The binder covers a mostly helical surface of a bacterial ABM domain-containing protein. An alanine-rich helix runs through the middle of this patch, flanked by further helical turns, a short loop and part of a strand.

Target sequence: MNDDRTGQIAVVFVSIRNDADAAGYGEAAVAMDALAATQSGYRGVDSARDAGGMGITVSYWADDAAAIAWRDHPEHTAIRERGRALWYDSYSVNVTRIERAYAWSRP

The binder is an antibody Fv, which starts as: VH: QVQLVQSGAEVKKPGASVKVSCKASGYTFKNAIYNWMRQAPGQGLEWMGWIHHWNRDTTYADKFQGRVTFTLDTSISTAYMELSRLRSDDTAVYYCARLEILLSAEIYDYWGQGTLVTVSS VL: DVVMTQSPLSLPVTLGQPASISCRSSQSVLVNGRTNFLHWYLQKPGQSPQLLIYLGSRRASGVPDRFSGSGSGTDFTLKISRVEAEDVGVYYCMQFAQMPVTFGQGTKLEIK

Here is the predicted structure of the unmutated complex.
Amino acid sequence: MNDDRTGQIAVVFVSIRNDADAAGYGEAAVAMDALAATQSGYRGVDSARDAGGMGITVSYWADDAAAIAWRDHPEHTAIRERGRALWYDSYSVNVTRIERAYAWSRP
Amino acid sequence: QVQLVQSGAEVKKPGASVKVSCKASGYTFKNAIYNWMRQAPGQGLEWMGWIHHWNRDTTYADKFQGRVTFTLDTSISTAYMELSRLRSDDTAVYYCARLEILLSAEIYDYWGQGTLVTVSS
Amino acid sequence: DVVMTQSPLSLPVTLGQPASISCRSSQSVLVNGRTNFLHWYLQKPGQSPQLLIYLGSRRASGVPDRFSGSGSGTDFTLKISRVEAEDVGVYYCMQFAQMPVTFGQGTKLEIK
């Protein structure tokens, strides 16, 4: 159960993935999950990908400085370039601040 | 092969500070992250925090916030942990560990030999 | 903080027999529905800890295949198919899905 996310930065990455290098993509995704979790200001990540190749990843950061530091991390930059070269047909990134938040879980 | 060699055992009085060094040698992977843990006599492992090589970004466990400082000297491949205002319950073996995460999702986690810090009157 | 609970805390085993160690976390360590942020370490007598299994089930370099890890989310198991004398020590599970990084209490494996 997460704390209230109000005030956090959410980085919304929406992509269309192609079929190239599926194994390499899978390993890179695991590596980036692990690396992001070690970054100062990391507050979690949610992601999903459908059968048609559309994927959504939302990473959560304590503040804008943390999100920018992750954006500029050399290994994350290298993966982003590799994605443009191999894995993605298109993507968008929207950086947002969470103004209101709540969570619910079935008991 | 990556080796982490820590500085020698230290005896300190309450209120003092200690600075433990951790020198890395051998083949170096990218994405290096230096962790610090401690282990009080007869007790389990406790994480103190970590520091990222690439930008010196640090995370300290709340228990140590305000008393601990991590630094790196890349010219001699050495990580440092300094703990201030020592108390007797800071008596422990202090470990550094170097974490590297590769794009293949392989993870390498190398530990130093440990440094005993004894805090007594 | 995520509490990591190991069972048993003491594990006497006959040489050549299997051993099993349980680790339970108070919150899920499965990230993105795909990656368990859980490691297993062995601390042999007089030595620093060494990584055995990472991300729930991946064997670290140089670790014999008699060691295996399984589980997902909150319940994890480390198994040794045939215990050897060199396996003596304290086994720790560790999570880094949420800060702070936390360890289990340790399981002391001894040859009886």

Residues are numbered sequentially along each chain, with binder positions marked heavy or light. Every structure here, and every gain, loss or lack of change, comes from computation rather than measurement. Each step mutates the baseline, the best design so far.

## Step 1: Heavy 101

What does heavy I101V do in CDR-H3? Predicted affinity decreases sharply. Isoleucine rests against target Ala31 and Ala34, whereas valine reaches only Ala34, and heavy His52 and Trp54 each lose a hydrogen bond. Alanines protrude so little that the binder probably needs the longer side chain to meet them.

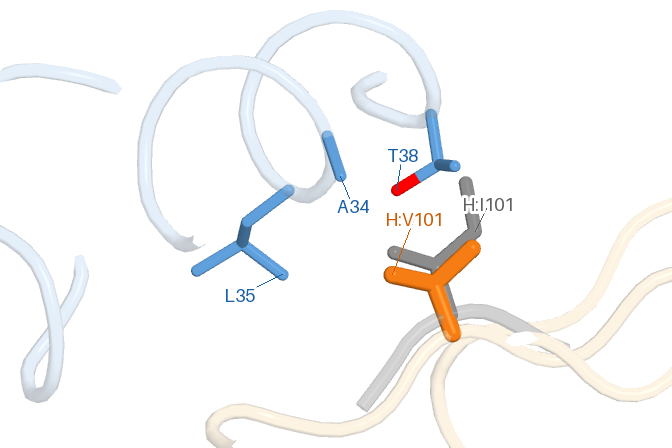
Heavy I101V is shown with the old side chain gray, the new one orange, and target Ala34, Leu35 and Thr38 blue. Dashes in these pictures mark polar contacts in a single prediction; the text goes by what most predictions agree on, which may be fewer bonds.

## Step 2: Heavy 102

How does heavy L102F fare next door? It underperforms badly in silico. Leucine only grazes target Ala31, and the phenylalanine variant cannot be placed reliably, so contacts offer no explanation.

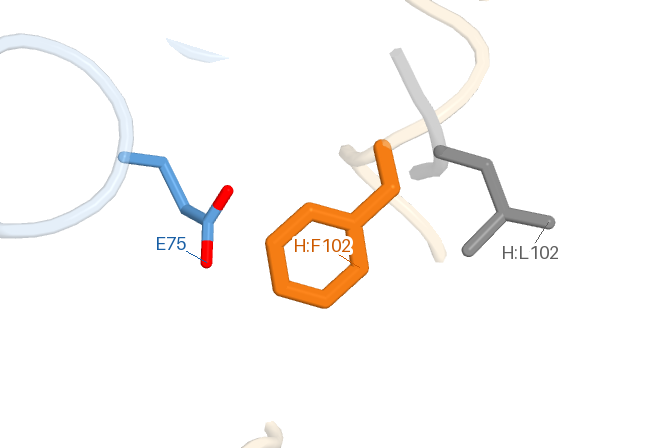
Heavy L102F is overlaid on the earlier pose beside target Glu75.

## Step 3: Heavy 31 and 104

What follows from pairing heavy N31S with heavy S104N? Predicted affinity increases, and both mutations enter the baseline. In CDR-H1, Ser31 keeps asparagine's contact with target Glu75 and adds a hydrogen bond, as suits a hydroxyl near a carboxylate. Heavy 104 just brushes target Glu27 either way. The new bond may help, but neither mutation can be credited alone.

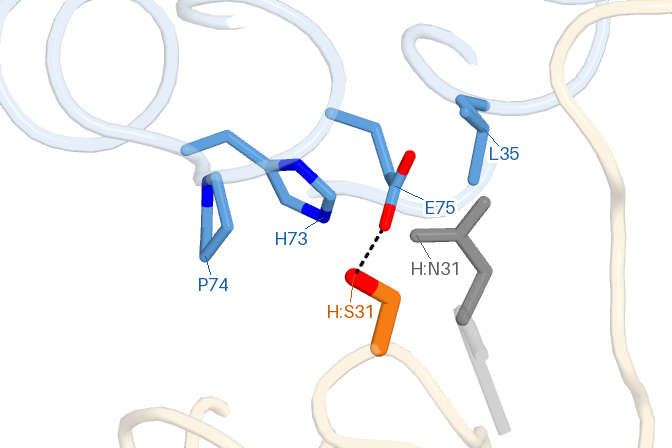
Heavy N31S appears with target Leu35, His73, Pro74 and Glu75.

## Step 4: Heavy 53 and 103

Do heavy H53R and L103A help or hurt? The pair is computed to be unfavorable. Neither residue at heavy 53 touches the target consistently. Heavy Leu103 lies against target Glu75 and Ile79, while alanine only skims the surface. Lost hydrophobic packing is a plausible cause, though the arginine may contribute.

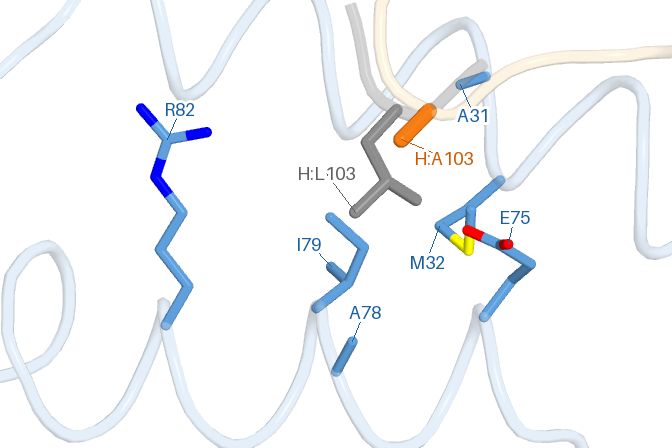
Heavy L103A is drawn among target residues including Ala31, Glu75 and Ile79.

## Step 5: Heavy 57

What happens when heavy D57K reverses a charge in CDR-H2? Predicted affinity decreases steeply. Aspartate hydrogen-bonds to the side chain and backbone of target Ser40, and lysine keeps contact without either bond. A long, positively charged side chain may be a poor match for this loop.

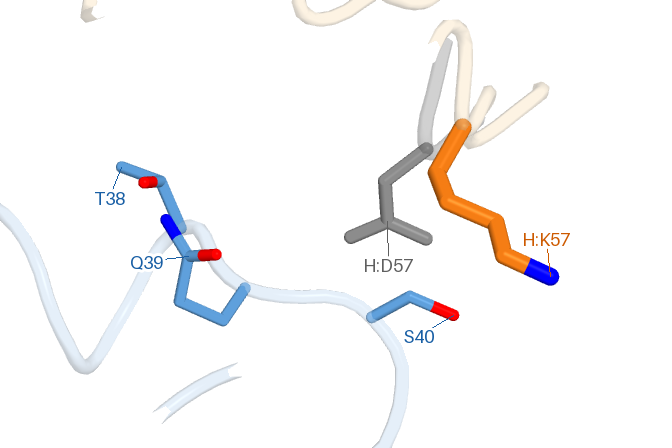
Heavy D57K sits beside target Thr38, Gln39 and Ser40.

## Step 6: Heavy 54

Does exchanging aromatic rings through heavy W54Y matter? Predicted affinity is essentially unchanged, and the baseline keeps tryptophan. Its ring covers target Asp72, His73 and Pro74. Tyrosine retains the last two and hydrogen-bonds to target Gln39 and the Ala69 backbone, perhaps compensating for its smaller surface.

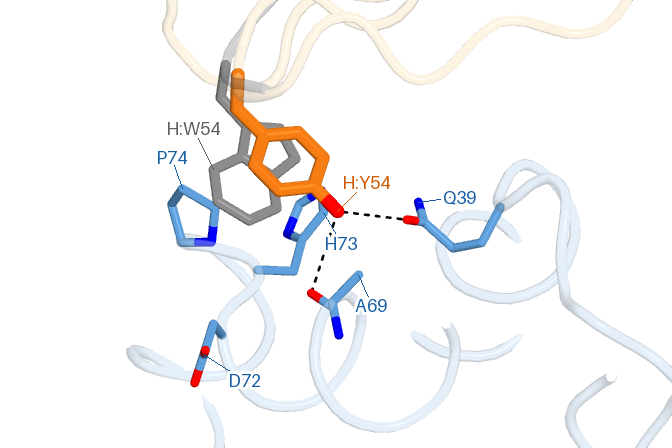
Heavy W54Y is shown with target Gln39, Ala69, Asp72, His73 and Pro74.

## Step 7: Heavy 101 and light 32

What if heavy I101V comes with light N32Y? The combination is computed to be strongly unfavorable. Valine loses the contact that isoleucine now makes with target Leu35. In CDR-L1, tyrosine still touches target Asp33 and Val45 but lacks asparagine's hydrogen bonds to Asp33 and Ser47. Since I101V is costly alone, the tyrosine's share is uncertain.

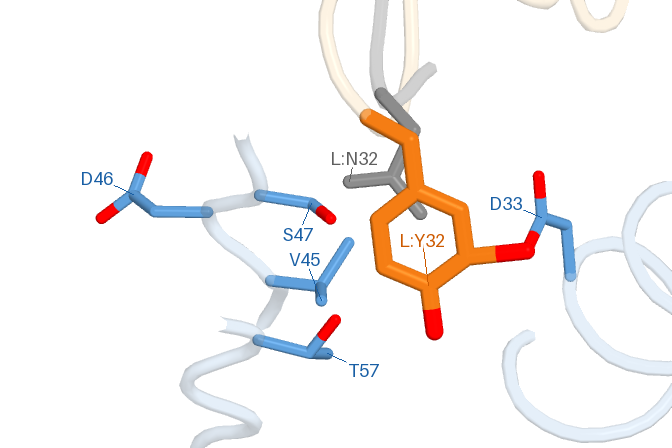
Light N32Y faces target Asp33, Val45, Asp46 and Ser47.

## Step 8: Heavy 52 and 101

And if heavy I101V comes with heavy H52W? This variant underperforms by a wide margin in silico. In the baseline, heavy His52 makes two hydrogen bonds to target Thr38, and heavy Ile101 covers the central helix. The variant yields no dependable structure, so any crowding by tryptophan is conjecture.

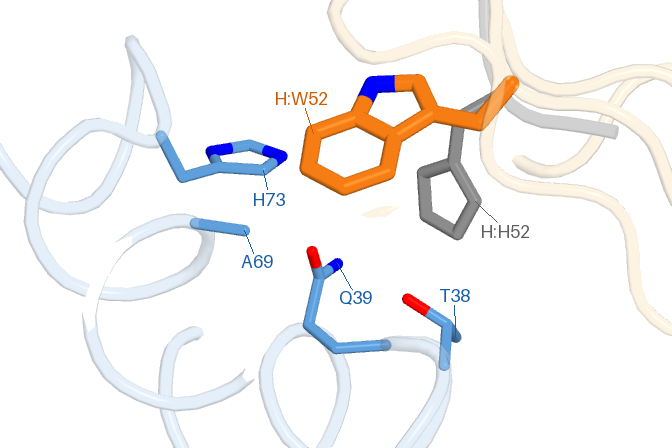
Heavy H52W is overlaid on the earlier pose near target Thr38, Gln39, Ala69 and His73.

## Step 9: Heavy 54 and 104

How do heavy W54Y and N104S behave together? Predicted affinity decreases. Tyrosine meets target His73 and Pro74 but not Asp72, this time without hydrogen bonds, and heavy 104 stays at the fringe of target Glu27. Because W54Y alone is neutral, the return to serine, or the pairing, is the likelier cause.

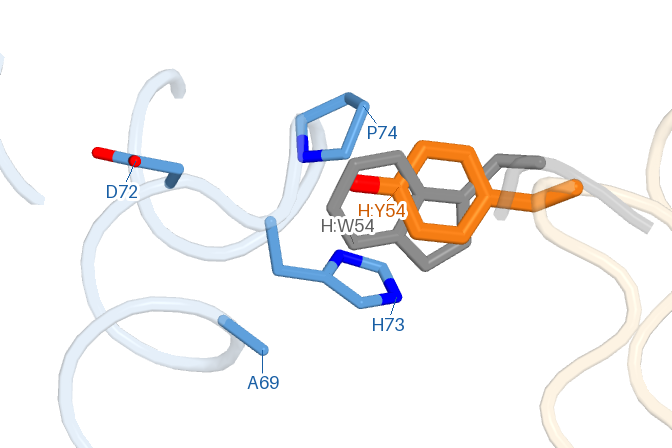
Heavy W54Y appears beside target Ala69, Asp72, His73 and Pro74.

## Step 10: Heavy 54

What does an aliphatic side chain do here, as in heavy W54L? It is computed to be highly unfavorable. Leucine keeps none of tryptophan's contacts with target Asp72, His73 and Pro74, and heavy His52 loses a hydrogen bond to target Thr38. Given that tyrosine is tolerated, the position seems to need an aromatic ring's reach and flat face.

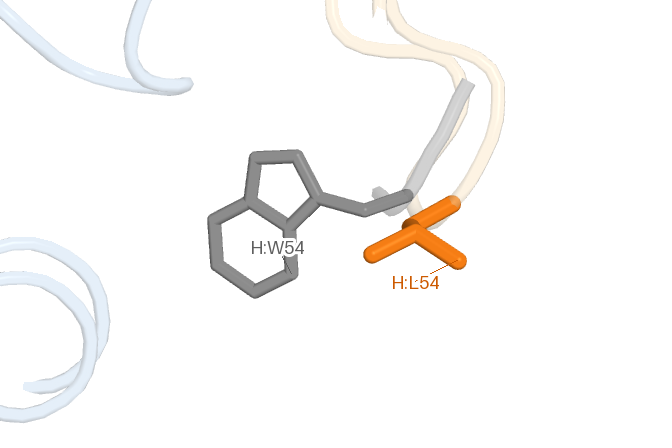
Heavy L54 replaces tryptophan in W54L, with no target residue near enough to draw.

## Step 11: Heavy 33 and 52

Where do heavy I33T and H52L leave the design? It underperforms in silico. Threonine scarcely reaches target Thr38, which isoleucine presses against. Leucine touches target Thr38 and Gln39 but cannot supply histidine's hydrogen bonds. Heavy Asp57 also loses its bonds to target Ser40, while heavy Trp54 gains one to target Gln39. Either mutation could be responsible.

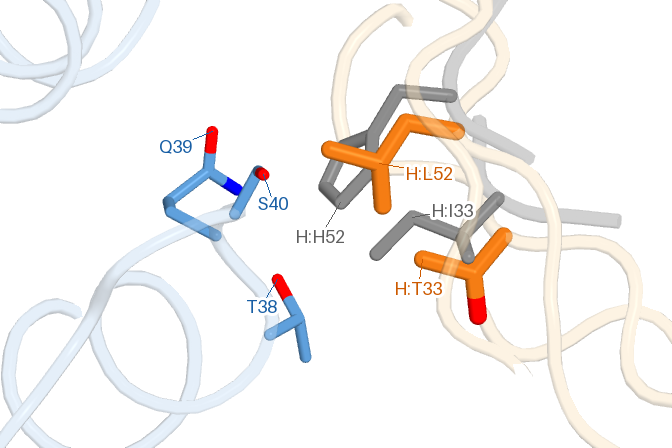
Heavy H52L and I33T are drawn with target Thr38, Gln39 and Ser40.

## Step 12: Heavy 31 and light 37

What comes of heavy S31G with light F37Y? The pair is computed to be neutral and is not kept. Glycine gives up serine's hydrogen bond to target Glu75, which heavy Phe29 now touches. Tyrosine preserves phenylalanine's contacts with target Asp33, Ala34 and Ala37 and adds a bond to the Asp33 backbone. Gains and losses may cancel.

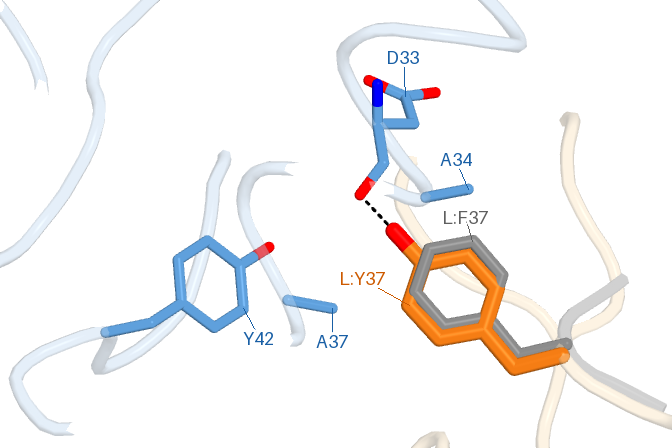
Light F37Y lies alongside target Asp33, Ala34, Ala37 and Tyr42.

## Step 13: Heavy 33

How does heavy I33V compare with the baseline? Predicted affinity decreases greatly. Valine, one carbon smaller, turns isoleucine's packing against target Thr38 into a glancing touch. Threonine also falls short in step 11, suggesting that reach matters here.

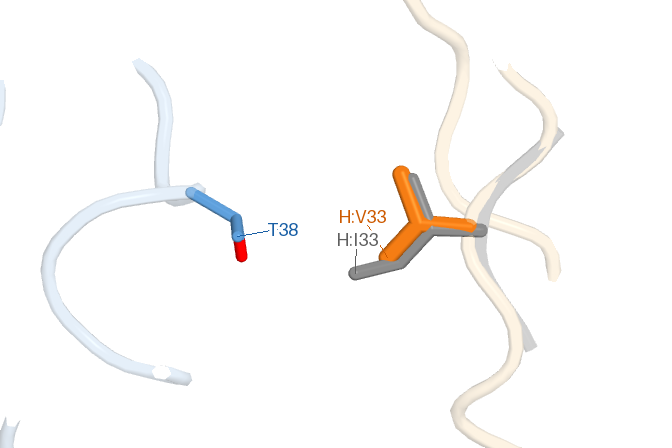
Heavy I33V is shown next to target Thr38.

## Step 14: Heavy 104

What is the effect of heavy N104I? It is computed to be unfavorable. Both side chains merely brush target Glu27, so the contacts do not explain it. With steps 3 and 9, the result hints at a preference for asparagine, possibly through loop shape.

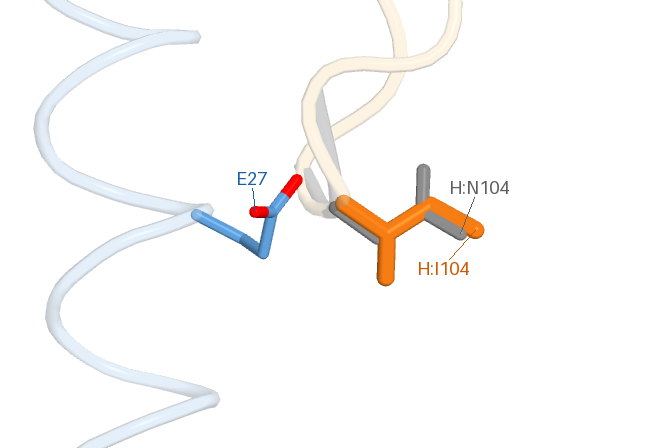
Heavy N104I appears with target Glu27.

## Step 15: Light 37

What does light F37L do in CDR-L1? It outperforms the baseline in silico and is carried forward. Of phenylalanine's contacts with target Asp33, Ala34 and Ala37, leucine keeps only Ala34. Light Phe96 now reaches target Thr38, while heavy Trp50 and His52 each lose a hydrogen bond to that residue. The smaller side chain may let the helix settle differently, but the contacts alone do not account for the gain.

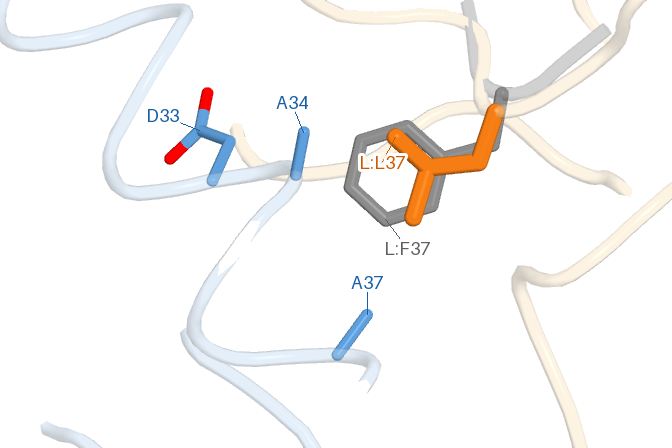
Light F37L is drawn against target Asp33, Ala34 and Ala37.

## Step 16: Heavy 57

Does removing a charge with heavy D57Q make a difference? Predicted affinity holds about level, and aspartate stays. In this baseline it only grazes target Ser40, whereas glutamine rests against it. Tolerance of a neutral amide suggests that negative charge is not essential.

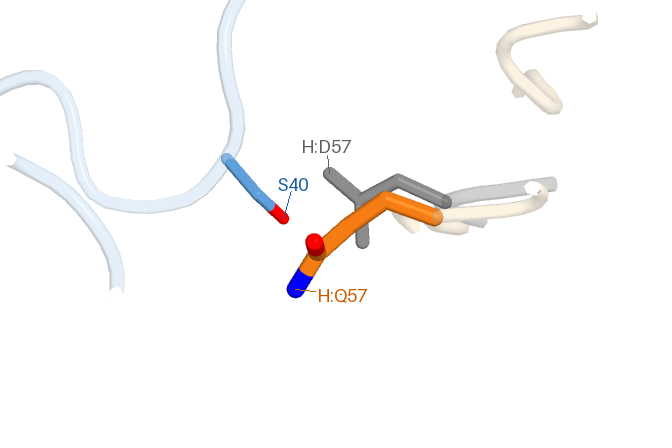
Heavy D57Q sits next to target Ser40.

## Step 17: Light 55

How does light L55F fare in CDR-L2? It roughly matches the baseline in silico and is not adopted. Phenylalanine packs against target Val30 and Ala34, which leucine hardly reaches, and light Thr35 also meets Val30. However, heavy Trp54 loses a hydrogen bond to target His73, and heavy Ala105 leaves target Ala31, which may offset the added packing.

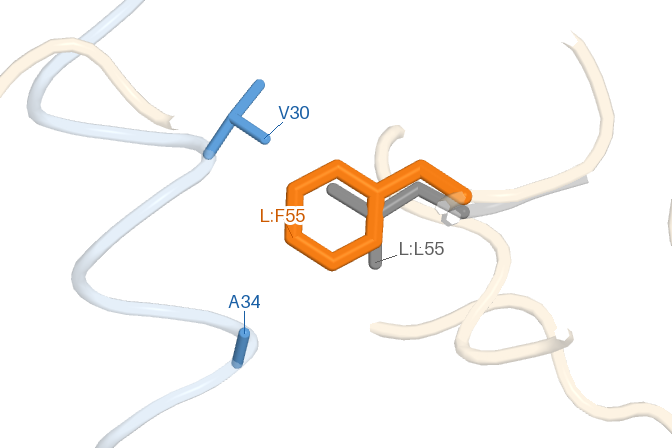
Light L55F is shown with target Val30 and Ala34.

## What the target wants

The best design is that of step 15, carrying heavy N31S, heavy S104N and light F37L. It far outperforms the start in silico, and its interface is predicted with confidence.

Final sequence: VH: QVQLVQSGAEVKKPGASVKVSCKASGYTFKSAIYNWMRQAPGQGLEWMGWIHHWNRDTTYADKFQGRVTFTLDTSISTAYMELSRLRSDDTAVYYCARLEILLNAEIYDYWGQGTLVTVSS VL: DVVMTQSPLSLPVTLGQPASISCRSSQSVLVNGRTNLLHWYLQKPGQSPQLLIYLGSRRASGVPDRFSGSGSGTDFTLKISRVEAEDVGVYYCMQFAQMPVTFGQGTKLEIK

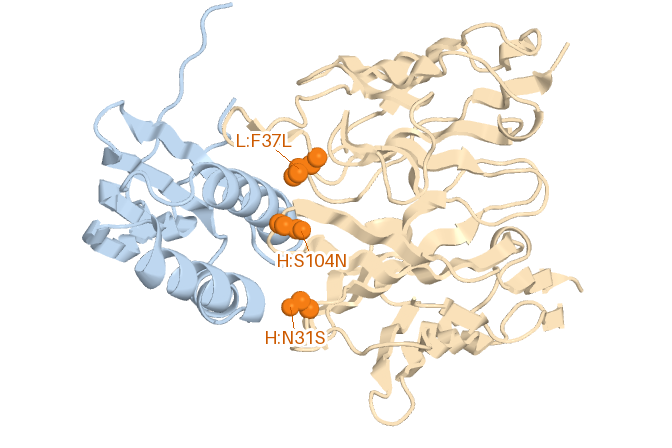
The final complex shows the target in pale blue and the binder in pale orange, with side chains that differ from the start as orange spheres.

The predictions favor hydrophobic side chains long enough to reach the central helix: heavy Ile101 over target Ala31, Ala34 and Leu35, and heavy Ile33 against target Thr38. They also favor an aromatic ring at heavy 54 beside target His73 and Pro74. Size is not always rewarded, since leucine is preferred to phenylalanine at light 37 and a ring at light 55 brings no net gain.

Around this core, the favored design has hydrogen bonds from heavy Ser31 to target Glu75, heavy His52 to target Thr38, and light Asn32 to target Asp33 and Ser47, with heavy Leu103 against target Ile79. Evidence for these comes only from paired mutations. Light Arg34 and Arg58 form modelled salt bridges with target Asp33 and Glu27, respectively, but are untested.

The predictions argue against shortening either isoleucine, placing leucine at heavy 54, lysine at heavy 57 or phenylalanine at heavy 102, and exchanging heavy Asn104 for isoleucine.